A lone arginine stood among the leucines, glutamines and acidic residues of a largely helical site on the target, nucleoid-associated protein E3J88_01010 from Anaerolineae.

Target sequence: MAKLPKLPKAMLEQLQLLQQLLLSAQAELADVTVTGTSGGGAVKVTLTGDQRCVEMSIDPELLKEQDAEMLQDLVMTAMNKALEESRNMAAERLTPLSPDLGEIDPE

Starting design, an 88-residue minibinder: SKEKKREEKIIKIIGKIFFLIFAFLAAAKNEEDKEEFKEEFGGDEESAEEFFLSILRRVFKIFNLDPEELEKYEKQVERFFDKAFGDD

Each mutant was made from the best design so far, the incumbent, and compared with it. All structures and changes in binding were computed, not measured.

## Mutant 1: L20->K

With L20->K in place, the target was predicted to be engaged better than by the starting design. On binder helix 1, L20 had rested against target Q14 and L15, whereas lysine found no lasting partner. The binder shifted, pairing its R6 with target E92 and bringing its I10 against target A91, while its K9 lost contacts. The gain probably came from this repositioning, and the mutant became the incumbent.

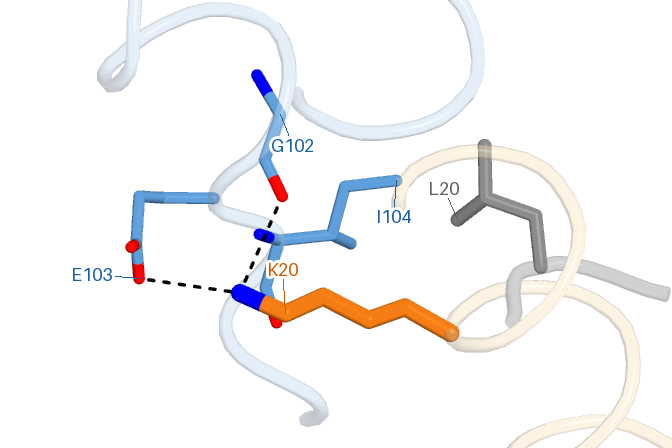
L20->K is shown with the old binder laid onto the new pose, the old side chain gray, the new one orange, and target G102, E103 and I104 blue. The close-ups each come from a single predicted structure, whose polar contacts are dashed; the text goes by what most predictions agree on, which may be fewer bonds.

## Mutant 2: F51->L

The predicted binding outcome for F51->L, relative to the incumbent, was a large loss. On binder helix 3, F51 had covered target L15 and Q19; with leucine there, the binder could not be placed reliably. The broad ring may have been needed to seat this helix, and it was retained.

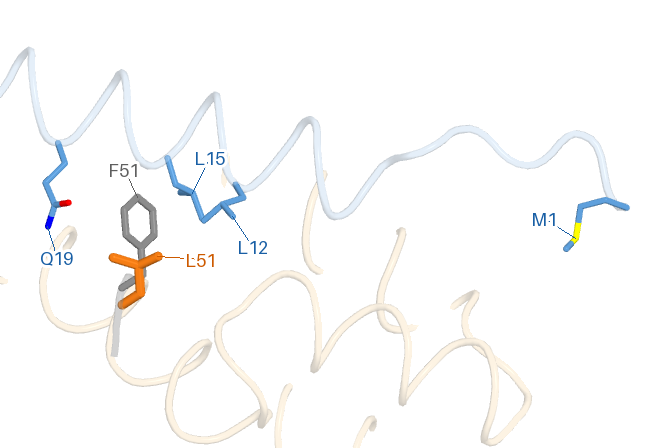
F51->L is shown with target M1, L12, L15 and Q19.

## Mutant 3: K16->F/F52->L

Next came K16->F/F52->L, which improved modelled binding. On binder helix 1, K16 had lacked a stable partner, but phenylalanine lay against target L97 and P99, a nonpolar surface suited to a ring. On helix 3, shrinking F52 left only a glancing contact with target L15. The pose shifted again, returning binder R6 from target E92 to E84. Both mutations were carried forward, their separate contributions unknown.

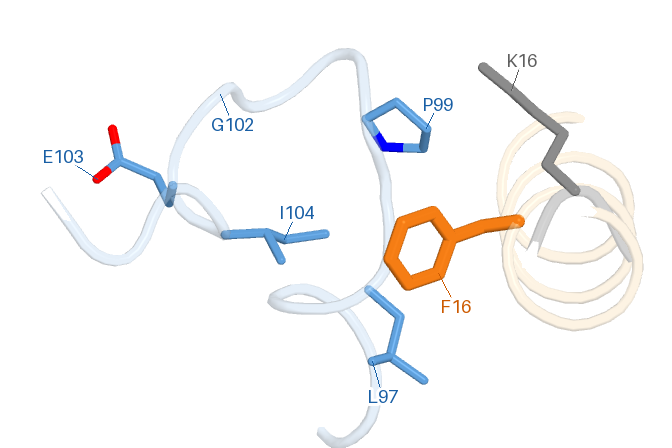
K16->F is shown with target L97, P99, G102, E103 and I104.

## Mutant 4: R58->T/N64->H

Under R58->T/N64->H, the computed interface became stronger. Threonine on binder helix 3 gave up arginine's hydrogen bond to target Q26 but still met L22 and L23. In the following loop, histidine replaced a hydrogen bond to target Q51 with contact across D50 and Q51. Either a less flexible side chain at 58 or wider coverage at 64 could have helped. Both joined the incumbent.

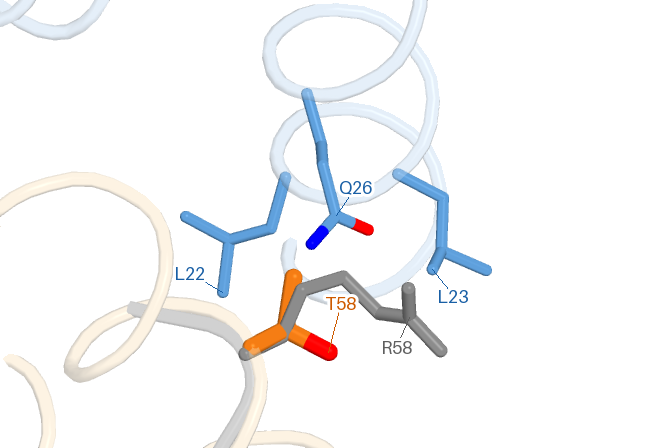
R58->T is shown with target L22, L23 and Q26.

## Mutant 5: F51->L

Given F51->L, the binder was now expected to bind about as readily as the incumbent, which stayed. Leucine reached target L12, L15, Q16 and Q19, just as phenylalanine did, and binder L52 settled against target L15. A previously damaging mutation had become tolerable, perhaps because the intervening changes had made the pose less dependent on the ring.

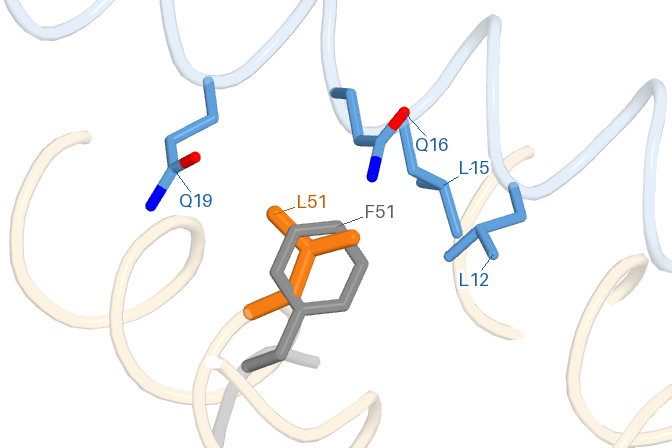
F51->L is shown with target L12, L15, Q16 and Q19.

## Mutant 6: K20->Q/T58->F

With K20->Q/T58->F in place, predicted engagement was far worse than the incumbent's. Binder K20 had by now acquired a hydrogen bond to target Q14, and binder T58 lay against target L22 and L23. The mutant gave no trustworthy pose and was dropped. Lost charge on helix 1 or an awkward ring on helix 3 might have been responsible.

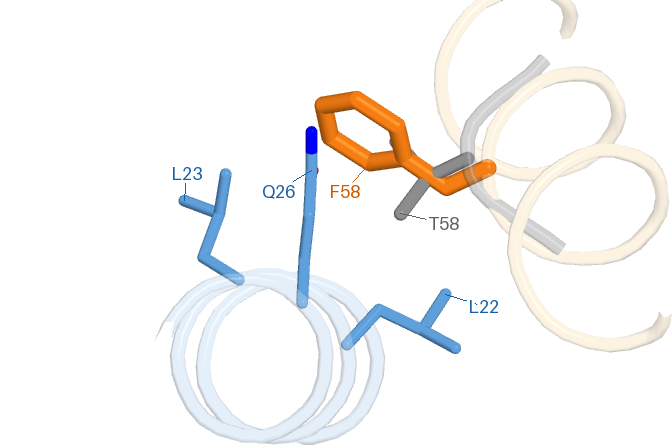
T58->F is shown with target L22, L23 and Q26.

## Mutant 7: K9->M

The computed outcome for K9->M was a wash, leaving the incumbent in place. On binder helix 1, lysine had touched target A91, formed a salt bridge with E92 and hydrogen-bonded to T95; methionine simply leaned on T95. Those polar bonds may have been worth little, as is common where water competes for them.

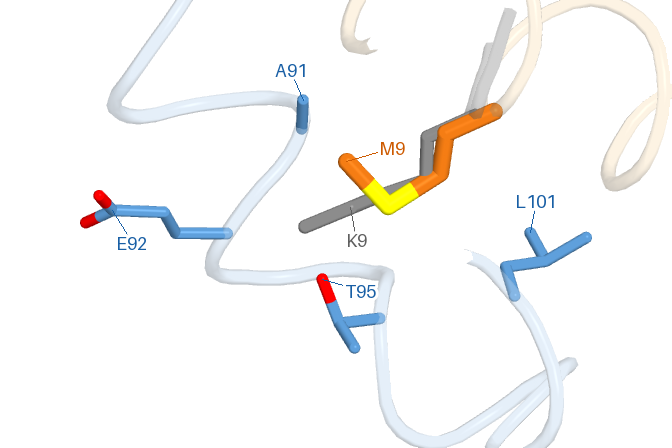
K9->M is shown with target A91, E92, T95 and L101.

## Mutant 8: I10->A

Next came I10->A, which greatly worsened predicted binding and was discarded. Isoleucine on binder helix 1 had fitted against target R87 and A91, but alanine held neither. Target R87 also lost its salt bridge with binder E7 and its backbone hydrogen bond with binder F63. The branched side chain thus appeared to support a small network around the arginine.

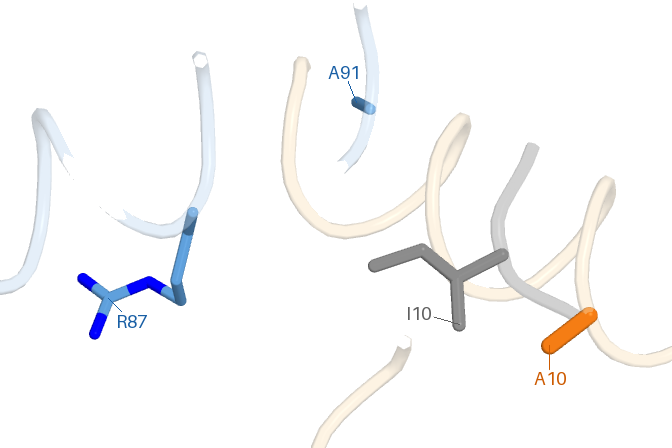
I10->A is shown with target R87 and A91.

## Mutant 9: K9->I/T58->I

Under K9->I/T58->I, the modelled interface became neither stronger nor weaker. Binder I9 gave up lysine's polar bonds and only grazed target T95, while binder I58 met target L22 and L23 as threonine had. Position 9 again seemed permissive, although the two mutations could have offset each other. Neither was kept.

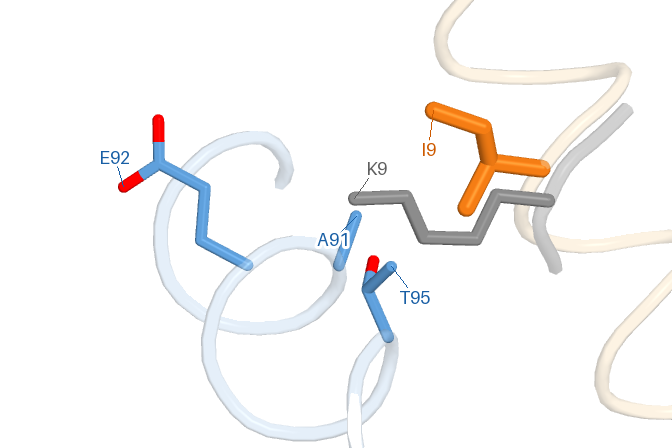
K9->I is shown with target A91, E92 and T95.

## Mutant 10: K12->W/H64->K

Carrying K12->W/H64->K, the binder was predicted to bind much as before. On helix 1, K12 had skimmed target D100, and tryptophan instead lay against P99. In the binder loop, lysine largely surrendered histidine's contact with target D50 and Q51. A gain may have cancelled a loss, or neither mattered much. The incumbent stood.

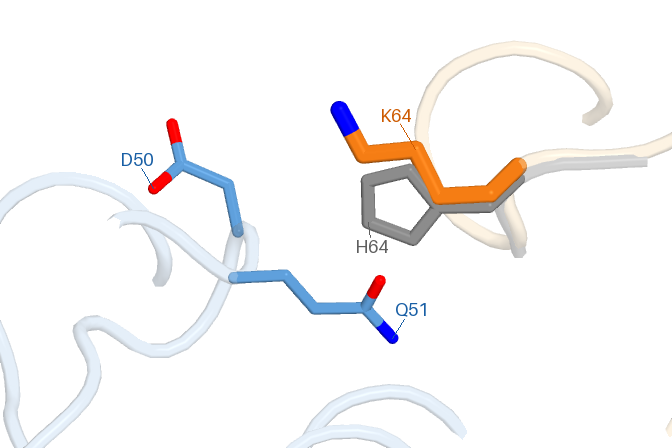
H64->K is shown with target D50 and Q51.

## Mutant 11: T58->I

With T58->I alone, the target was engaged about as well as by the incumbent in the prediction. Both side chains branch at the beta carbon, and both met target L22 and L23, suggesting that neither the hydroxyl nor extra hydrophobicity offered an advantage. Threonine stayed.

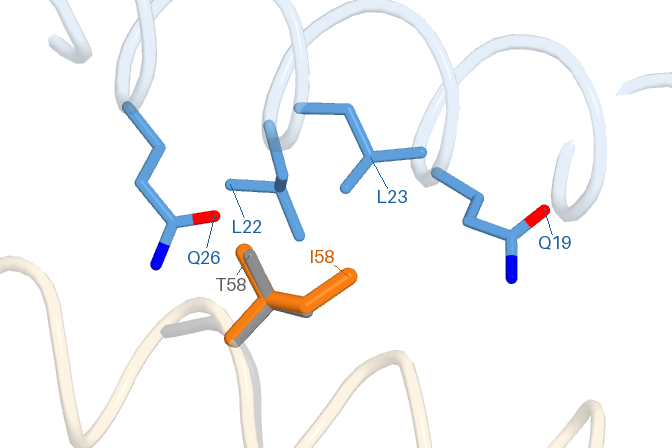
T58->I is shown with target Q19, L22, L23 and Q26.

## Mutant 12: F24->W/I55->L

The predicted outcome for F24->W/I55->L was a large loss against the incumbent. On binder helix 1, F24 had spanned target P8, M11, L12 and L15, but tryptophan kept only P8 and M11. On helix 3, leucine retained target L15 and Q19 but traded L18 for L22. Both mutations preserved hydrophobic character, so shape probably mattered, though neither could be blamed alone. The pair was rejected.

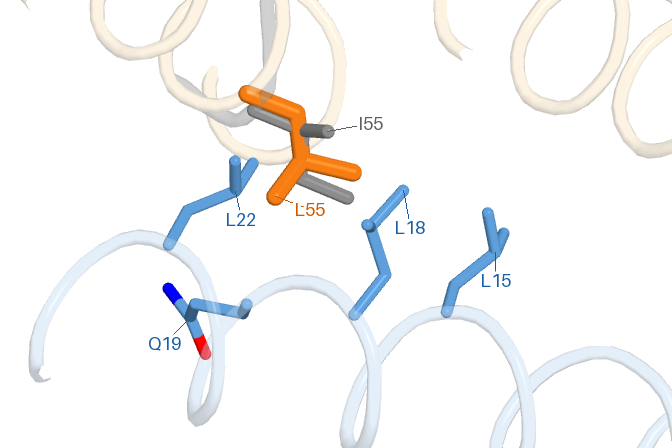
I55->L is shown with target L15, L18, Q19 and L22.

## Mutant 13: E7->Q/I13->F

Then came E7->Q/I13->F, which worsened computed binding and was set aside. On binder helix 1, neutral Q7 lost glutamate's salt bridge to target R87. Binder F13 added target L22 and S98 to isoleucine's partners, L94 and L97, but binder K9 and I55 lost contacts. The missing charge, displacement by the ring, or both might have explained the decline.

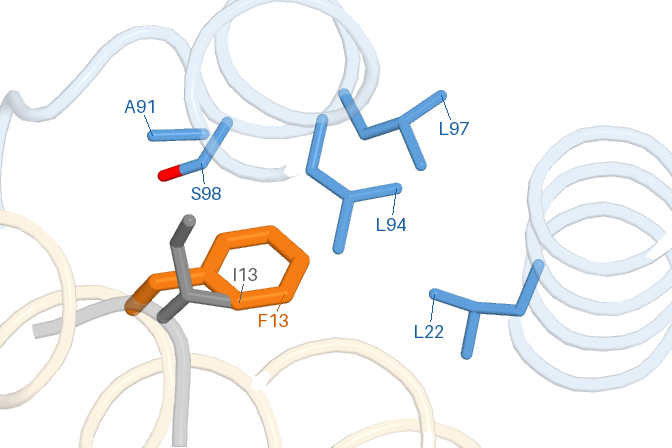
I13->F is shown with target L22, A91, L94, L97 and S98.

## Mutant 14: F37->T/L65->V

Under F37->T/L65->V, the interface was predicted to become far weaker. F37 on binder helix 2 had covered target L12, while L65 in the binder loop had only brushed target R87. No dependable arrangement emerged for the mutant, which was dropped. Losing the aromatic cover was a plausible cause, but an effect on the binder's own fold could not be excluded.

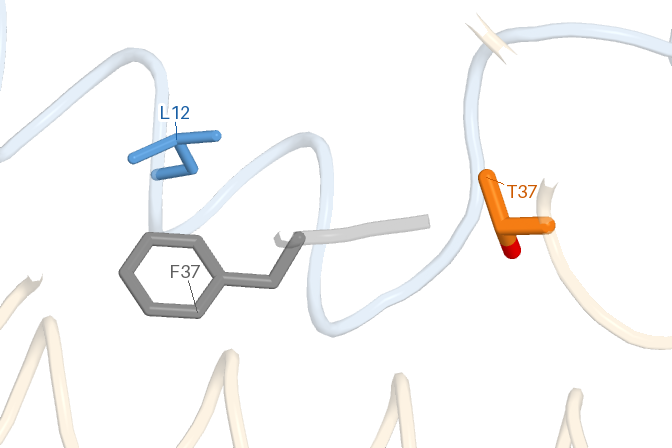
F37->T is shown with target L12, the mutant laid onto the earlier design's pose.

## Mutant 15: R6->E/K61->R

Bearing R6->E/K61->R, the binder was expected to bind far less readily. On helix 1, R6 had formed a salt bridge with target E84, lain along R87 and hydrogen-bonded to N88; glutamate held none of these. On helix 3, either residue at 61 scarcely reached target Q26. Charge reversal near target E84 therefore seemed the likelier cause, and the incumbent remained.

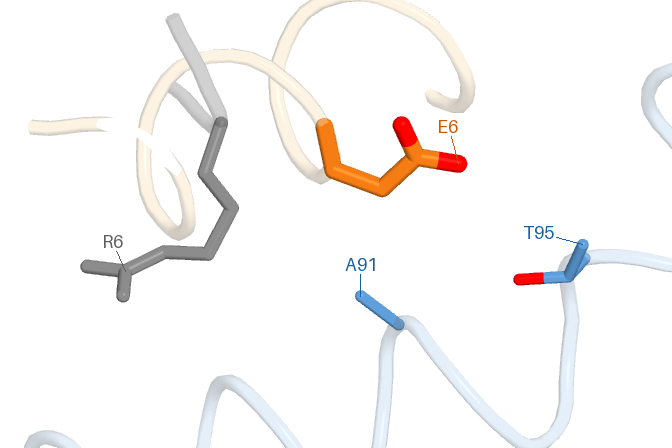
R6->E is shown with target A91 and T95, the old binder laid onto the new pose.

## Mutant 16: E7->V/I21->V

With E7->V/I21->V in place, modelled engagement was far worse than the incumbent's. Both lay on binder helix 1, where position 21 remained marginal to target L15. V7 lost the salt bridge to target R87, and binder R6 loosened its hold on target R87 and N88. This again suggested a role for the acid, although it was never replaced alone. Neither mutation was kept.

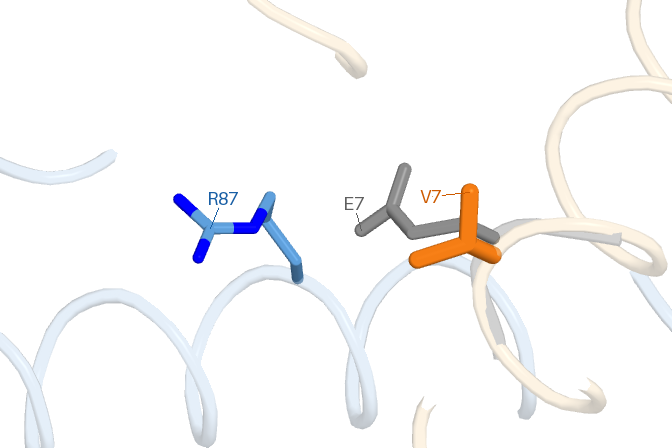
E7->V is shown with target R87.

## What the target wanted

The best design was mutant 4, carrying K16->F/L20->K/F52->L/R58->T/N64->H. Its interface was confidently modelled, and it was predicted to bind far better than the start.

Final sequence: SKEKKREEKIIKIIGFIFFKIFAFLAAAKNEEDKEEFKEEFGGDEESAEEFLLSILRTVFKIFHLDPEELEKYEKQVERFFDKAFGDD

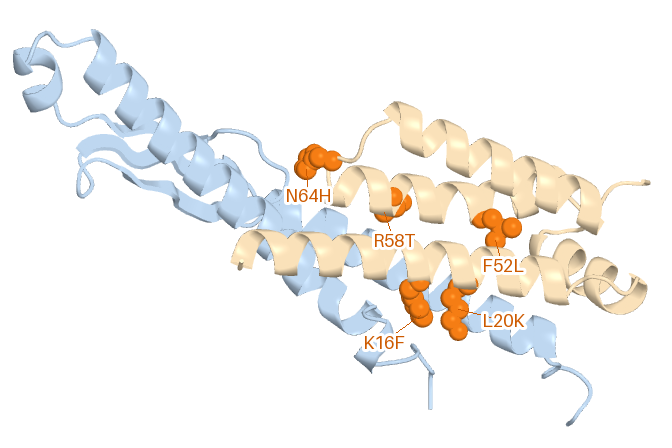
The final complex is shown with the target pale blue, the binder pale orange and side chains differing from the start as orange spheres.

The predictions favored nonpolar bulk flanked by complementary charges around target R87: binder I10 against target R87 and A91, an acid at binder 7, and arginine at binder 6 facing target E84. Only I10 was tested alone. Along the target's leucine-rich stretch from L12 to L23, paired mutations pointed to keeping binder F24, F37 and I55, with threonine or isoleucine serving equally at 58. The favored binder also had lysine rather than leucine at 20, I13 and F16 beside target L97, and H64 against target D50 and Q51.

Binder position 9 tolerated nonpolar replacements, while 51 accepted leucine only in the later background. The predictions argued against truncating I10 and, less directly, against reversing the charge at 6, removing it at 7, losing the ring at 37, or placing larger aromatics at 13, 24 and 58.